# Refining a minibinder against cell division protein ZapA

The binder covers a largely hydrophobic surface of ZapA, formed by two helices and the neighbouring β-strands, with charged residues around the rim. It is a 65-residue minibinder whose N-terminal loop runs along a target strand, while its own two helices lie across the nonpolar face.

Target sequence: MTGQPKTRVSVRIYGQDYTIVGAESPAHIRLVAAFVDDKMHEFSEKNPMLDVPKLAVLTAVNIASEYLKLKEEYNRLREQLKKEKDGERDD

Starting design: MKFELEGFNPDEDPNAAVILAVLNVAAAVSDDGEDEEEVKEALDKAIKILEEIEKKKKKKKKKKS

Modelled complex:
């Protein structure tokens, strides 16, 4: 058994090549890189004057914002389902 | 779980530094043991790197006489 494996994956993000190193699987690393690449292209179309650093941070803000919104909506739904089940038990 | 870039020097490649920060935000979002605080910390780091880049650009501008 070897120690912690390092995964090295070559990807292309917004027209540039990078070698990502991490403990994640190659498939997961490629998925994350492709997701970021897709989002950067999407936002560059809406914001064609942004340089790469600003475009990248805009992308990060949107990824984090969407995640936090979905997590909040998910938690609200879970709480509503718990209340409906608890109400059904109330006599 | 954080990603690193091979052959990366943040002092010489600010675009790569920001791209790495974005990748780590996306990784935090996709993590099975995801923590809202981990996502917020990754985002804050990305924003701070941009702020440092913009600060250096302003210092390079010449003053109007």
């Amino acid at each position: 058994m070897t120690g912690q494996p390092k995964t090295r994956v070559s990807v292309r993000i917004y027209g540039q090549d990078y070698t990502i190193v991490g403990a994640e699987s190659p498939a997961h690393i490629r998925l994350v890189a492709a997701f970021v690449d897709d989002k950067m292209h999407e936002f560059s179309e809406k914001n064609p004057m942004l340089d790469v650093p600003k475009l990248a941070v805009l992308t990060a803000v949107n990824i984090a914002s969407e995640y936090l919104k979905l997590k909040e909506e998910y938690n609200r739904l879970r709480e509503q389902l718990k209340k409906e089940k608890d109400g059904e038990r109330d006599d | 779980m954080k990603f690193e870039l091979e052959g990366f020097n943040p002092d010489e490649d600010p675009n790569a530094a920001v791209i790495l920060a974005v990748l780590n935000v996306a990784a935090a979002v996709s993590d099975d043991g995801e923590d809202e605080e981990e996502v917020k910390e990754a985002l804050d780091k990305a924003i701070k790197i941009l702020e440092e880049i913009e600060k250096k650009k302003k210092k390079k501008k010449k003053k109007k006489s």

All structures and binding outcomes here are computed by a model rather than measured. Each mutant is made from, and compared with, the best design so far, called the working design. Residues belong to the binder unless assigned to ZapA, the target.

## 1. M1Q/I19E

The M1Q/I19E mutant is predicted to be a worse binder than the working design. In helix 1, I19 rests against target I13, Y18 and M40. Glutamate adds a hydrogen bond to that tyrosine but loses target I13, and placing a charge in such greasy surroundings is probably costly. At the N-terminus, Q1 gives up methionine's contact with target E24.

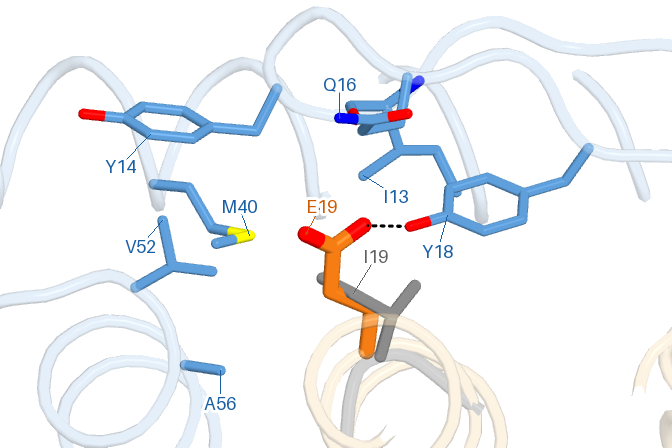
I19E among target I13, Y18 and M40, with the old side chain in gray, the new one in orange and target residues in blue. Only one of the repeated predictions is pictured each time, with dashes for its possible hydrogen bonds; some don't hold up in repeat predictions, and the text doesn't count them.

## 2. E34W/I53G

In the model, E34W/I53G seems to hurt badly. Between the helices, W34 lies against target Y67 and K71, where glutamate only grazed the tyrosine. In helix 2, however, G53 loses isoleucine's contact with target P53. Glycine also tends to destabilize helices, which may outweigh the added packing, though either change could be responsible.

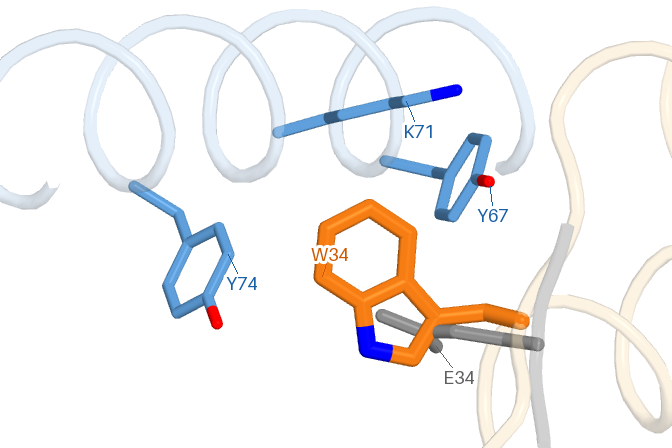
E34W beside target Y67, K71 and Y74.

## 3. L5Y/V22I

With L5Y/V22I, the binder's predicted hold on ZapA is weaker. Loop residue Y5 keeps leucine's partners, target Y18 and I20. In helix 1, I22 retains target V36, A56 and A60 and also reaches M40. Both side chains grow, so crowding is a plausible cause: an added contact need not mean a better fit.

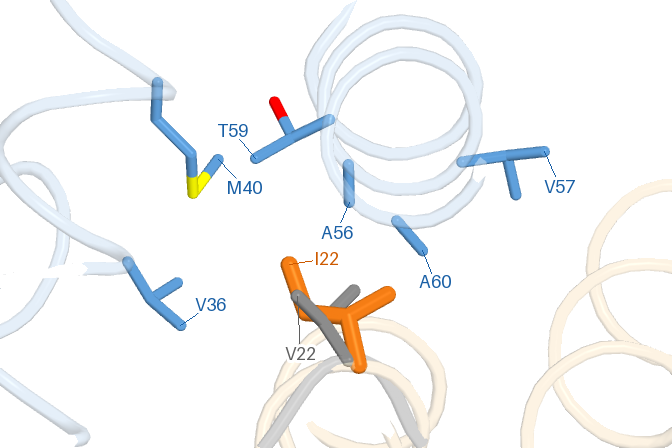
V22I among target V36, M40, A56 and A60.

## 4. V18E/V39L

Given V18E/V39L, affinity is expected to fall sharply. V18 in helix 1 normally meets target P53 and A56, while V39 in helix 2 meets target A64 and Y67. The model cannot place this mutant reliably, so its contacts are unknown. A partly buried charge at 18 or excess bulk at 39 could each disrupt the fit.

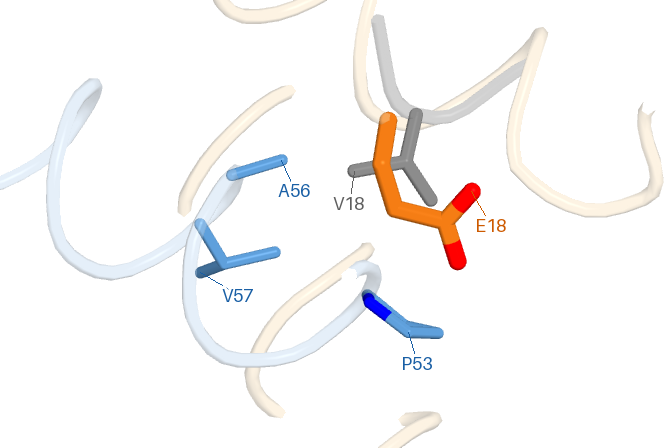
V18E near target P53, A56 and V57.

## 5. L23V/S30A

A binder carrying L23V/S30A is predicted to track the working design closely. Both changes shorten side chains in helix 1. V23 only skims the patch where leucine meets target I13, I20, A33 and V36, and A30 loses serine's hydrogen bond to target H28. The contacts do not explain why these losses are tolerated. Neither change is kept.

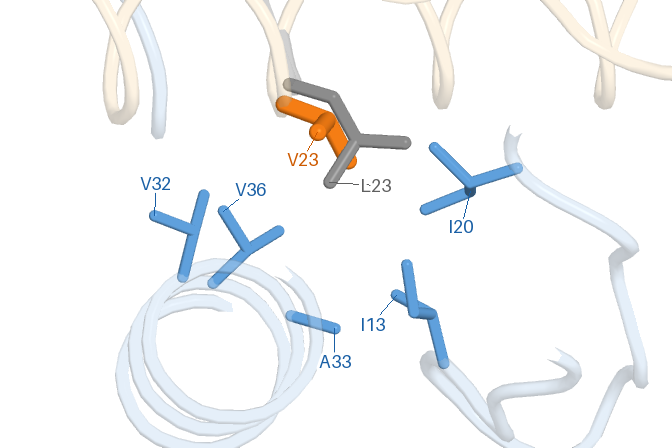
L23V facing target I13, I20, V32, A33 and V36.

## 6. N15D/V18I

The N15D/V18I mutant is modelled as about as good a binder as the working design, and is set aside. Early in helix 1, D15 stays on target V52 but leaves P53, while I18 adds target V57 to valine's contacts. These small shifts may cancel, or each may matter little.

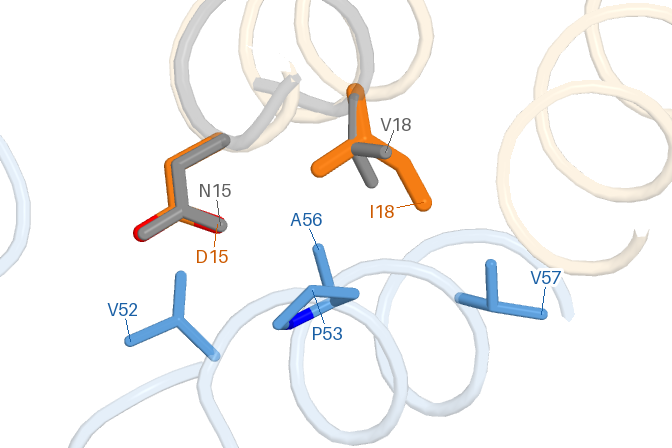
N15D and V18I alongside target V52, P53, A56 and V57.

## 7. F3D/E54D

F3D/E54D seems to hurt predicted binding. From the N-terminal loop, F3 spans target I20, E24, I29 and V32. Aspartate keeps only the packing with target I20 and brings a negative charge near target E24. In helix 2, D54 preserves the salt bridge to target K54 and no longer sits close to target D51. That makes position 3 the likelier source of trouble, although it is not changed alone.

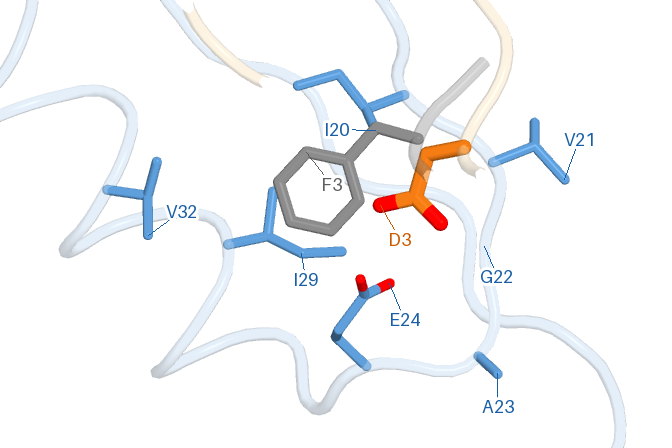
F3D near target I20, E24, I29 and V32.

## 8. L50Y/K57R

In the L50Y/K57R mutant, the computed hold on the target is essentially unchanged. Both helix 2 positions keep their roles: Y50 covers target P53, K54 and V57 as leucine does, and R57 maintains the salt bridge to target D51. In helix 1, N15 slips off target P53 and V22 off target A60. The working design stays as it is.

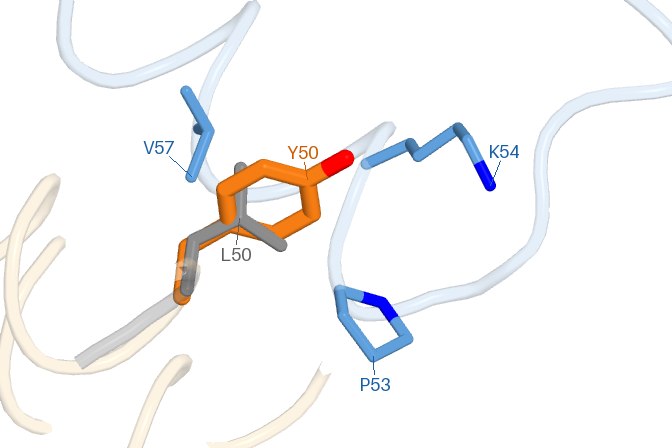
L50Y against target P53, K54 and V57.

## 9. N15D/L50Y

With N15D/L50Y, affinity is expected to stay put, and the pair is not adopted. D15 again keeps target V52 while losing P53, and Y50 again takes over leucine's partners. The patch beneath position 50 apparently accepts either an aliphatic or an aromatic side chain.

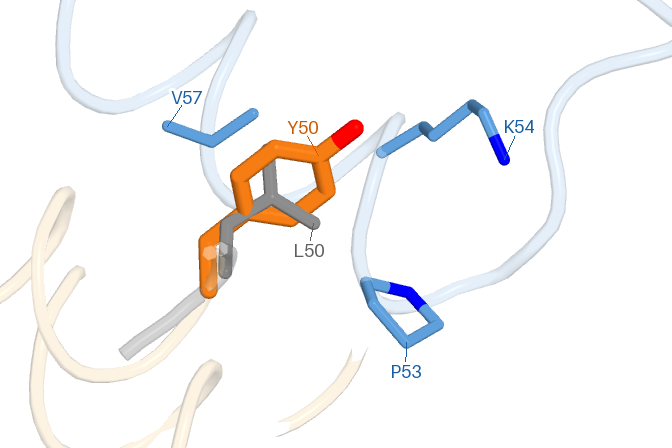
L50Y with target P53, K54 and V57 nearby.

## 10. E6Q/E36Y

With E6Q/E36Y included, the binder is predicted to underperform the working design. Loop residue Q6 keeps the backbone hydrogen bond to target T19, but the salt bridge with target R8 becomes an ordinary hydrogen bond. In helix 2, Y36 touches target L68 just as glutamate does. Lost charge pairing is a reasonable explanation, though the tyrosine may contribute.

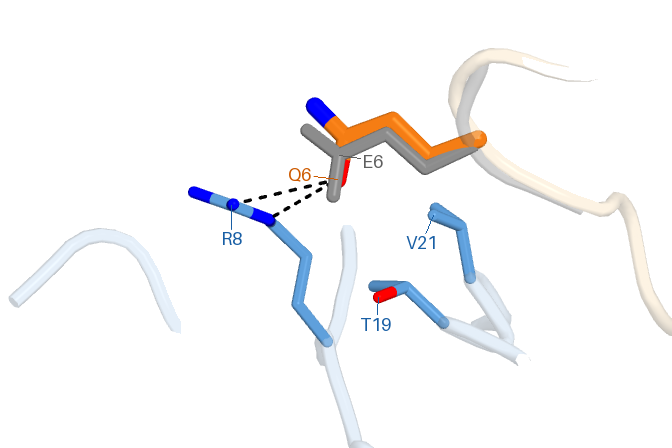
E6Q beside target R8, T19 and V21.

## 11. L23R/A26D

The L23R/A26D mutant is computed to be a far worse binder than the working design. In helix 1, L23 nestles among target I13, I20, A33 and V36, and A26 lightly brushes target V32, V36 and I63. No dependable bound structure emerges for the mutant. Both changes put charges against a nonpolar surface, where little is likely to repay the cost of shedding their water.

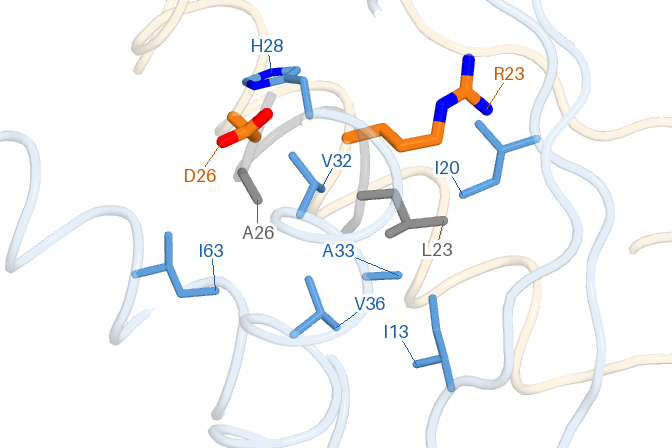
L23R and A26D among target I13, I20, V32, V36 and I63.

## 12. F3I/S30G

The F3I/S30G changes appear to hurt in the model. I3 remains hydrophobic but holds only target I20, losing E24, I29 and V32. G30 drops the hydrogen bond to target H28 and may loosen helix 1. Since L23V/S30A loses that bond without evident cost, poorer reach at 3 or glycine's flexibility is the more plausible cause.

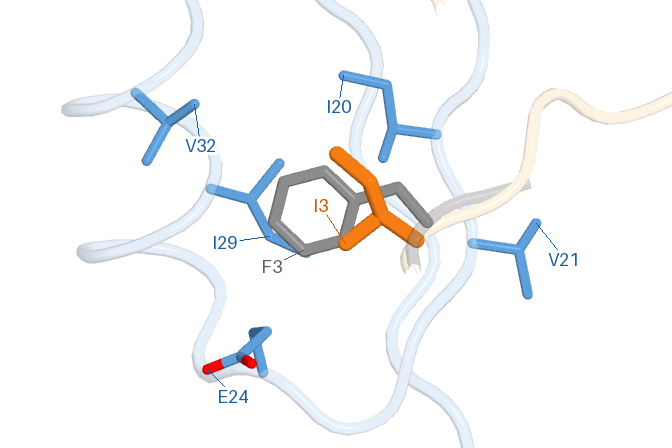
F3I facing target I20, E24, I29 and V32.

## 13. F3L/V18I

In the F3L/V18I mutant, the predicted grip on ZapA is about the same, so neither change is retained. L3 reaches target I29 as well as I20, which aspartate and isoleucine fail to do, and this may be why it is tolerated. I18 again adds target V57, perhaps offsetting the smaller footprint at 3 and a new approach of D31 to the like-charged target E24.

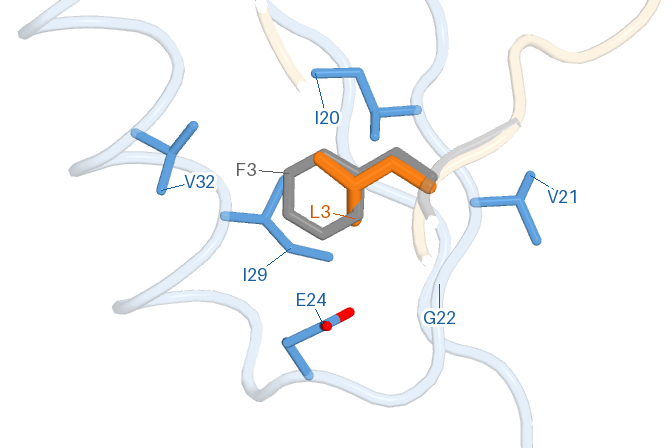
F3L beside target I20, E24, I29 and V32.

## 14. V22A/L50Y

Given V22A/L50Y, affinity is expected to increase, and this mutant becomes the working design. A22 only grazes valine's partners, target V36, A56 and A60. Although N15 leaves target P53, other helix 1 residues gain contacts: V18 with target V57, I19 with target V52, and L23 with target V32. Y50 covers the same patch as leucine.

A smaller residue at 22 may let the helix settle more snugly, which would also fit the poorer result with isoleucine there. Earlier mutants with L50Y show no gain, but alanine is never tried without it, so the benefit may need both.

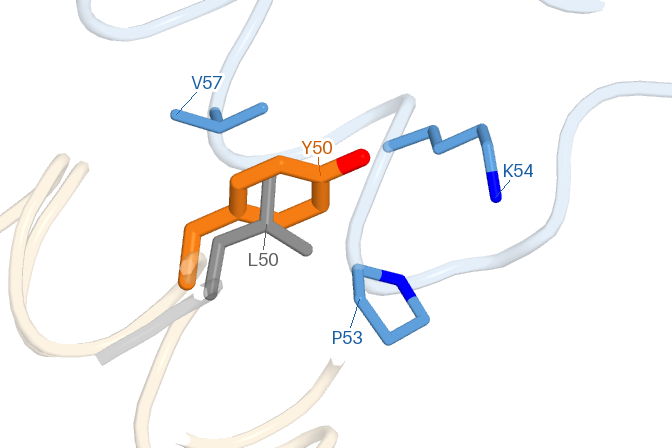
L50Y over target P53, K54 and V57.

## 15. S30F/K57R

A binder with S30F/K57R is predicted to keep pace with the new working design. F30 trades the hydrogen bond to target H28 for packing against target V32 and F35. R57 keeps the salt bridge to target D51 and touches target P53, but nears the positive target K54. Gains and losses may balance, and the changes are dropped.

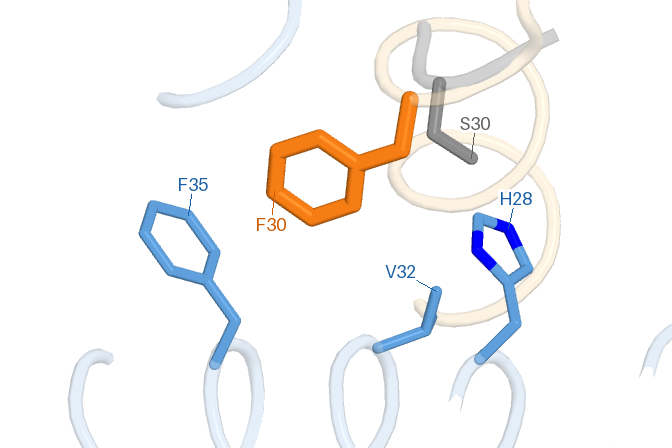
S30F near target H28, V32 and F35.

## 16. V18S/E34D

The V18S/E34D mutant is modelled as roughly equal to the working design, which stays in place. S18 retains target P53 but loses A56 and V57. In the loop, D34 hydrogen-bonds to target Y67, replacing E34's backbone hydrogen bonds with target Y67 and K71. Position 18 thus seems to tolerate a small, uncharged polar residue.

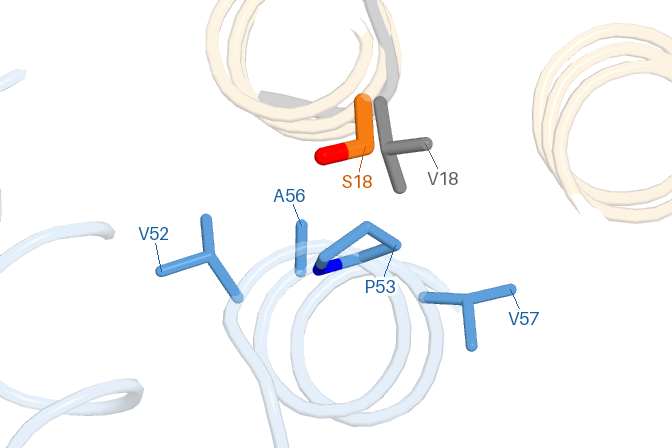
V18S alongside target V52, P53, A56 and V57.

## 17. D35H/E36W

D35H/E36W seems to hurt predicted binding severely. Loop residue D35 makes only glancing contact with target Y67, and E36 leans on target L68 and K71. The mutant's placement is too uncertain for contacts to explain the drop. Acidic residues often stabilize the start of a helix, so removing them may unsettle helix 2, or tryptophan may simply be too bulky.

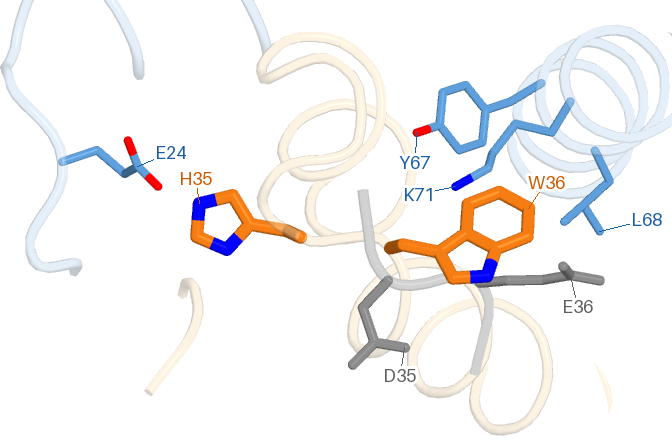
D35H and E36W near target E24, Y67, L68 and K71.

## 18. M1S/N15D

With M1S/N15D, the computed hold on the target is stronger, and both changes are carried forward. The contacts offer no explanation: neither M1 in the working design nor S1 engages ZapA steadily, and D15 touches target V52 as asparagine does. Aspartate might stabilize the start of helix 1, but earlier mutants containing it show no gain, so any benefit may depend on the accompanying changes.

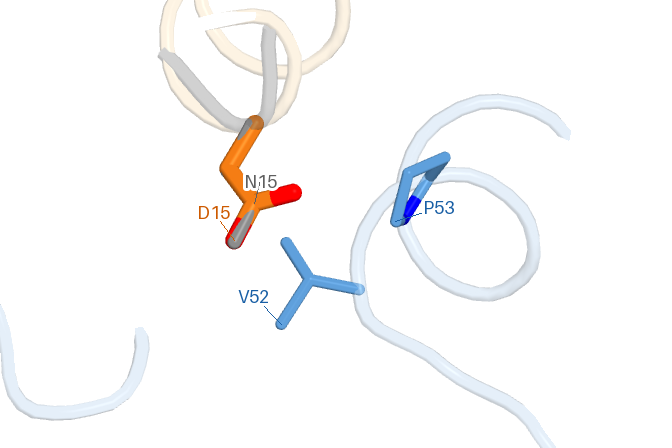
N15D beside target V52 and P53.

## The resulting design and what ZapA wants

The best design overall carries M1S/N15D/V22A/L50Y. It is predicted to bind far better than the starting design, with a confidently modelled interface.

Final design: SKFELEGFNPDEDPDAAVILAALNVAAAVSDDGEDEEEVKEALDKAIKIYEEIEKKKKKKKKKKS

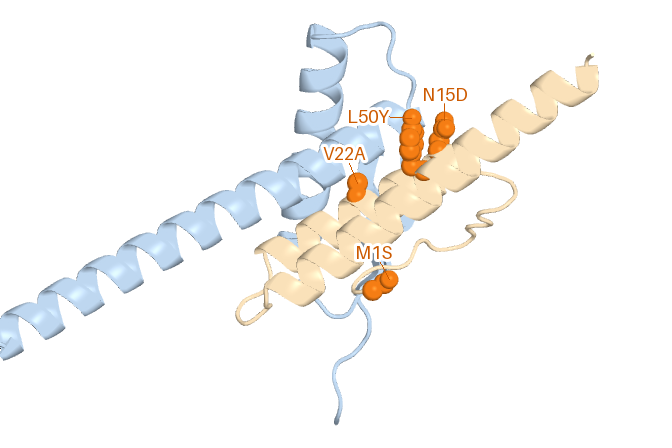
The whole final complex, with the target in pale blue, the binder in pale orange and side chains that differ from the start as orange spheres.

The predictions favor a hydrophobic binding face with carefully sized side chains. In helix 1, I19 and L23 cover the region around target I13, Y18, I20 and V36, while V25 and V29 meet target I63. In helix 2, V39 and L43 flank target A64. A small alanine at 22 is favored together with tyrosine at 50, as is serine at 1 together with aspartate at 15.

In the loop, the model prefers phenylalanine or leucine at 3, reaching target I20 and I29, while E4 and E6 pair with the target strand through their backbones. At the rim, the favored designs keep complementary charges: E6 with target R8, E54 with target K54, and lysine or arginine at 57 with target D51. Positions 18 and 30 accept several uncharged side chains.

Because the changes come in pairs, individual blame is tentative. Still, the predictions argue against charges at 3, 18, 19, 23 and 26, extra bulk at 22 and 39, glycine in the helices, and aromatic replacements for the acidic residues at 34 to 36.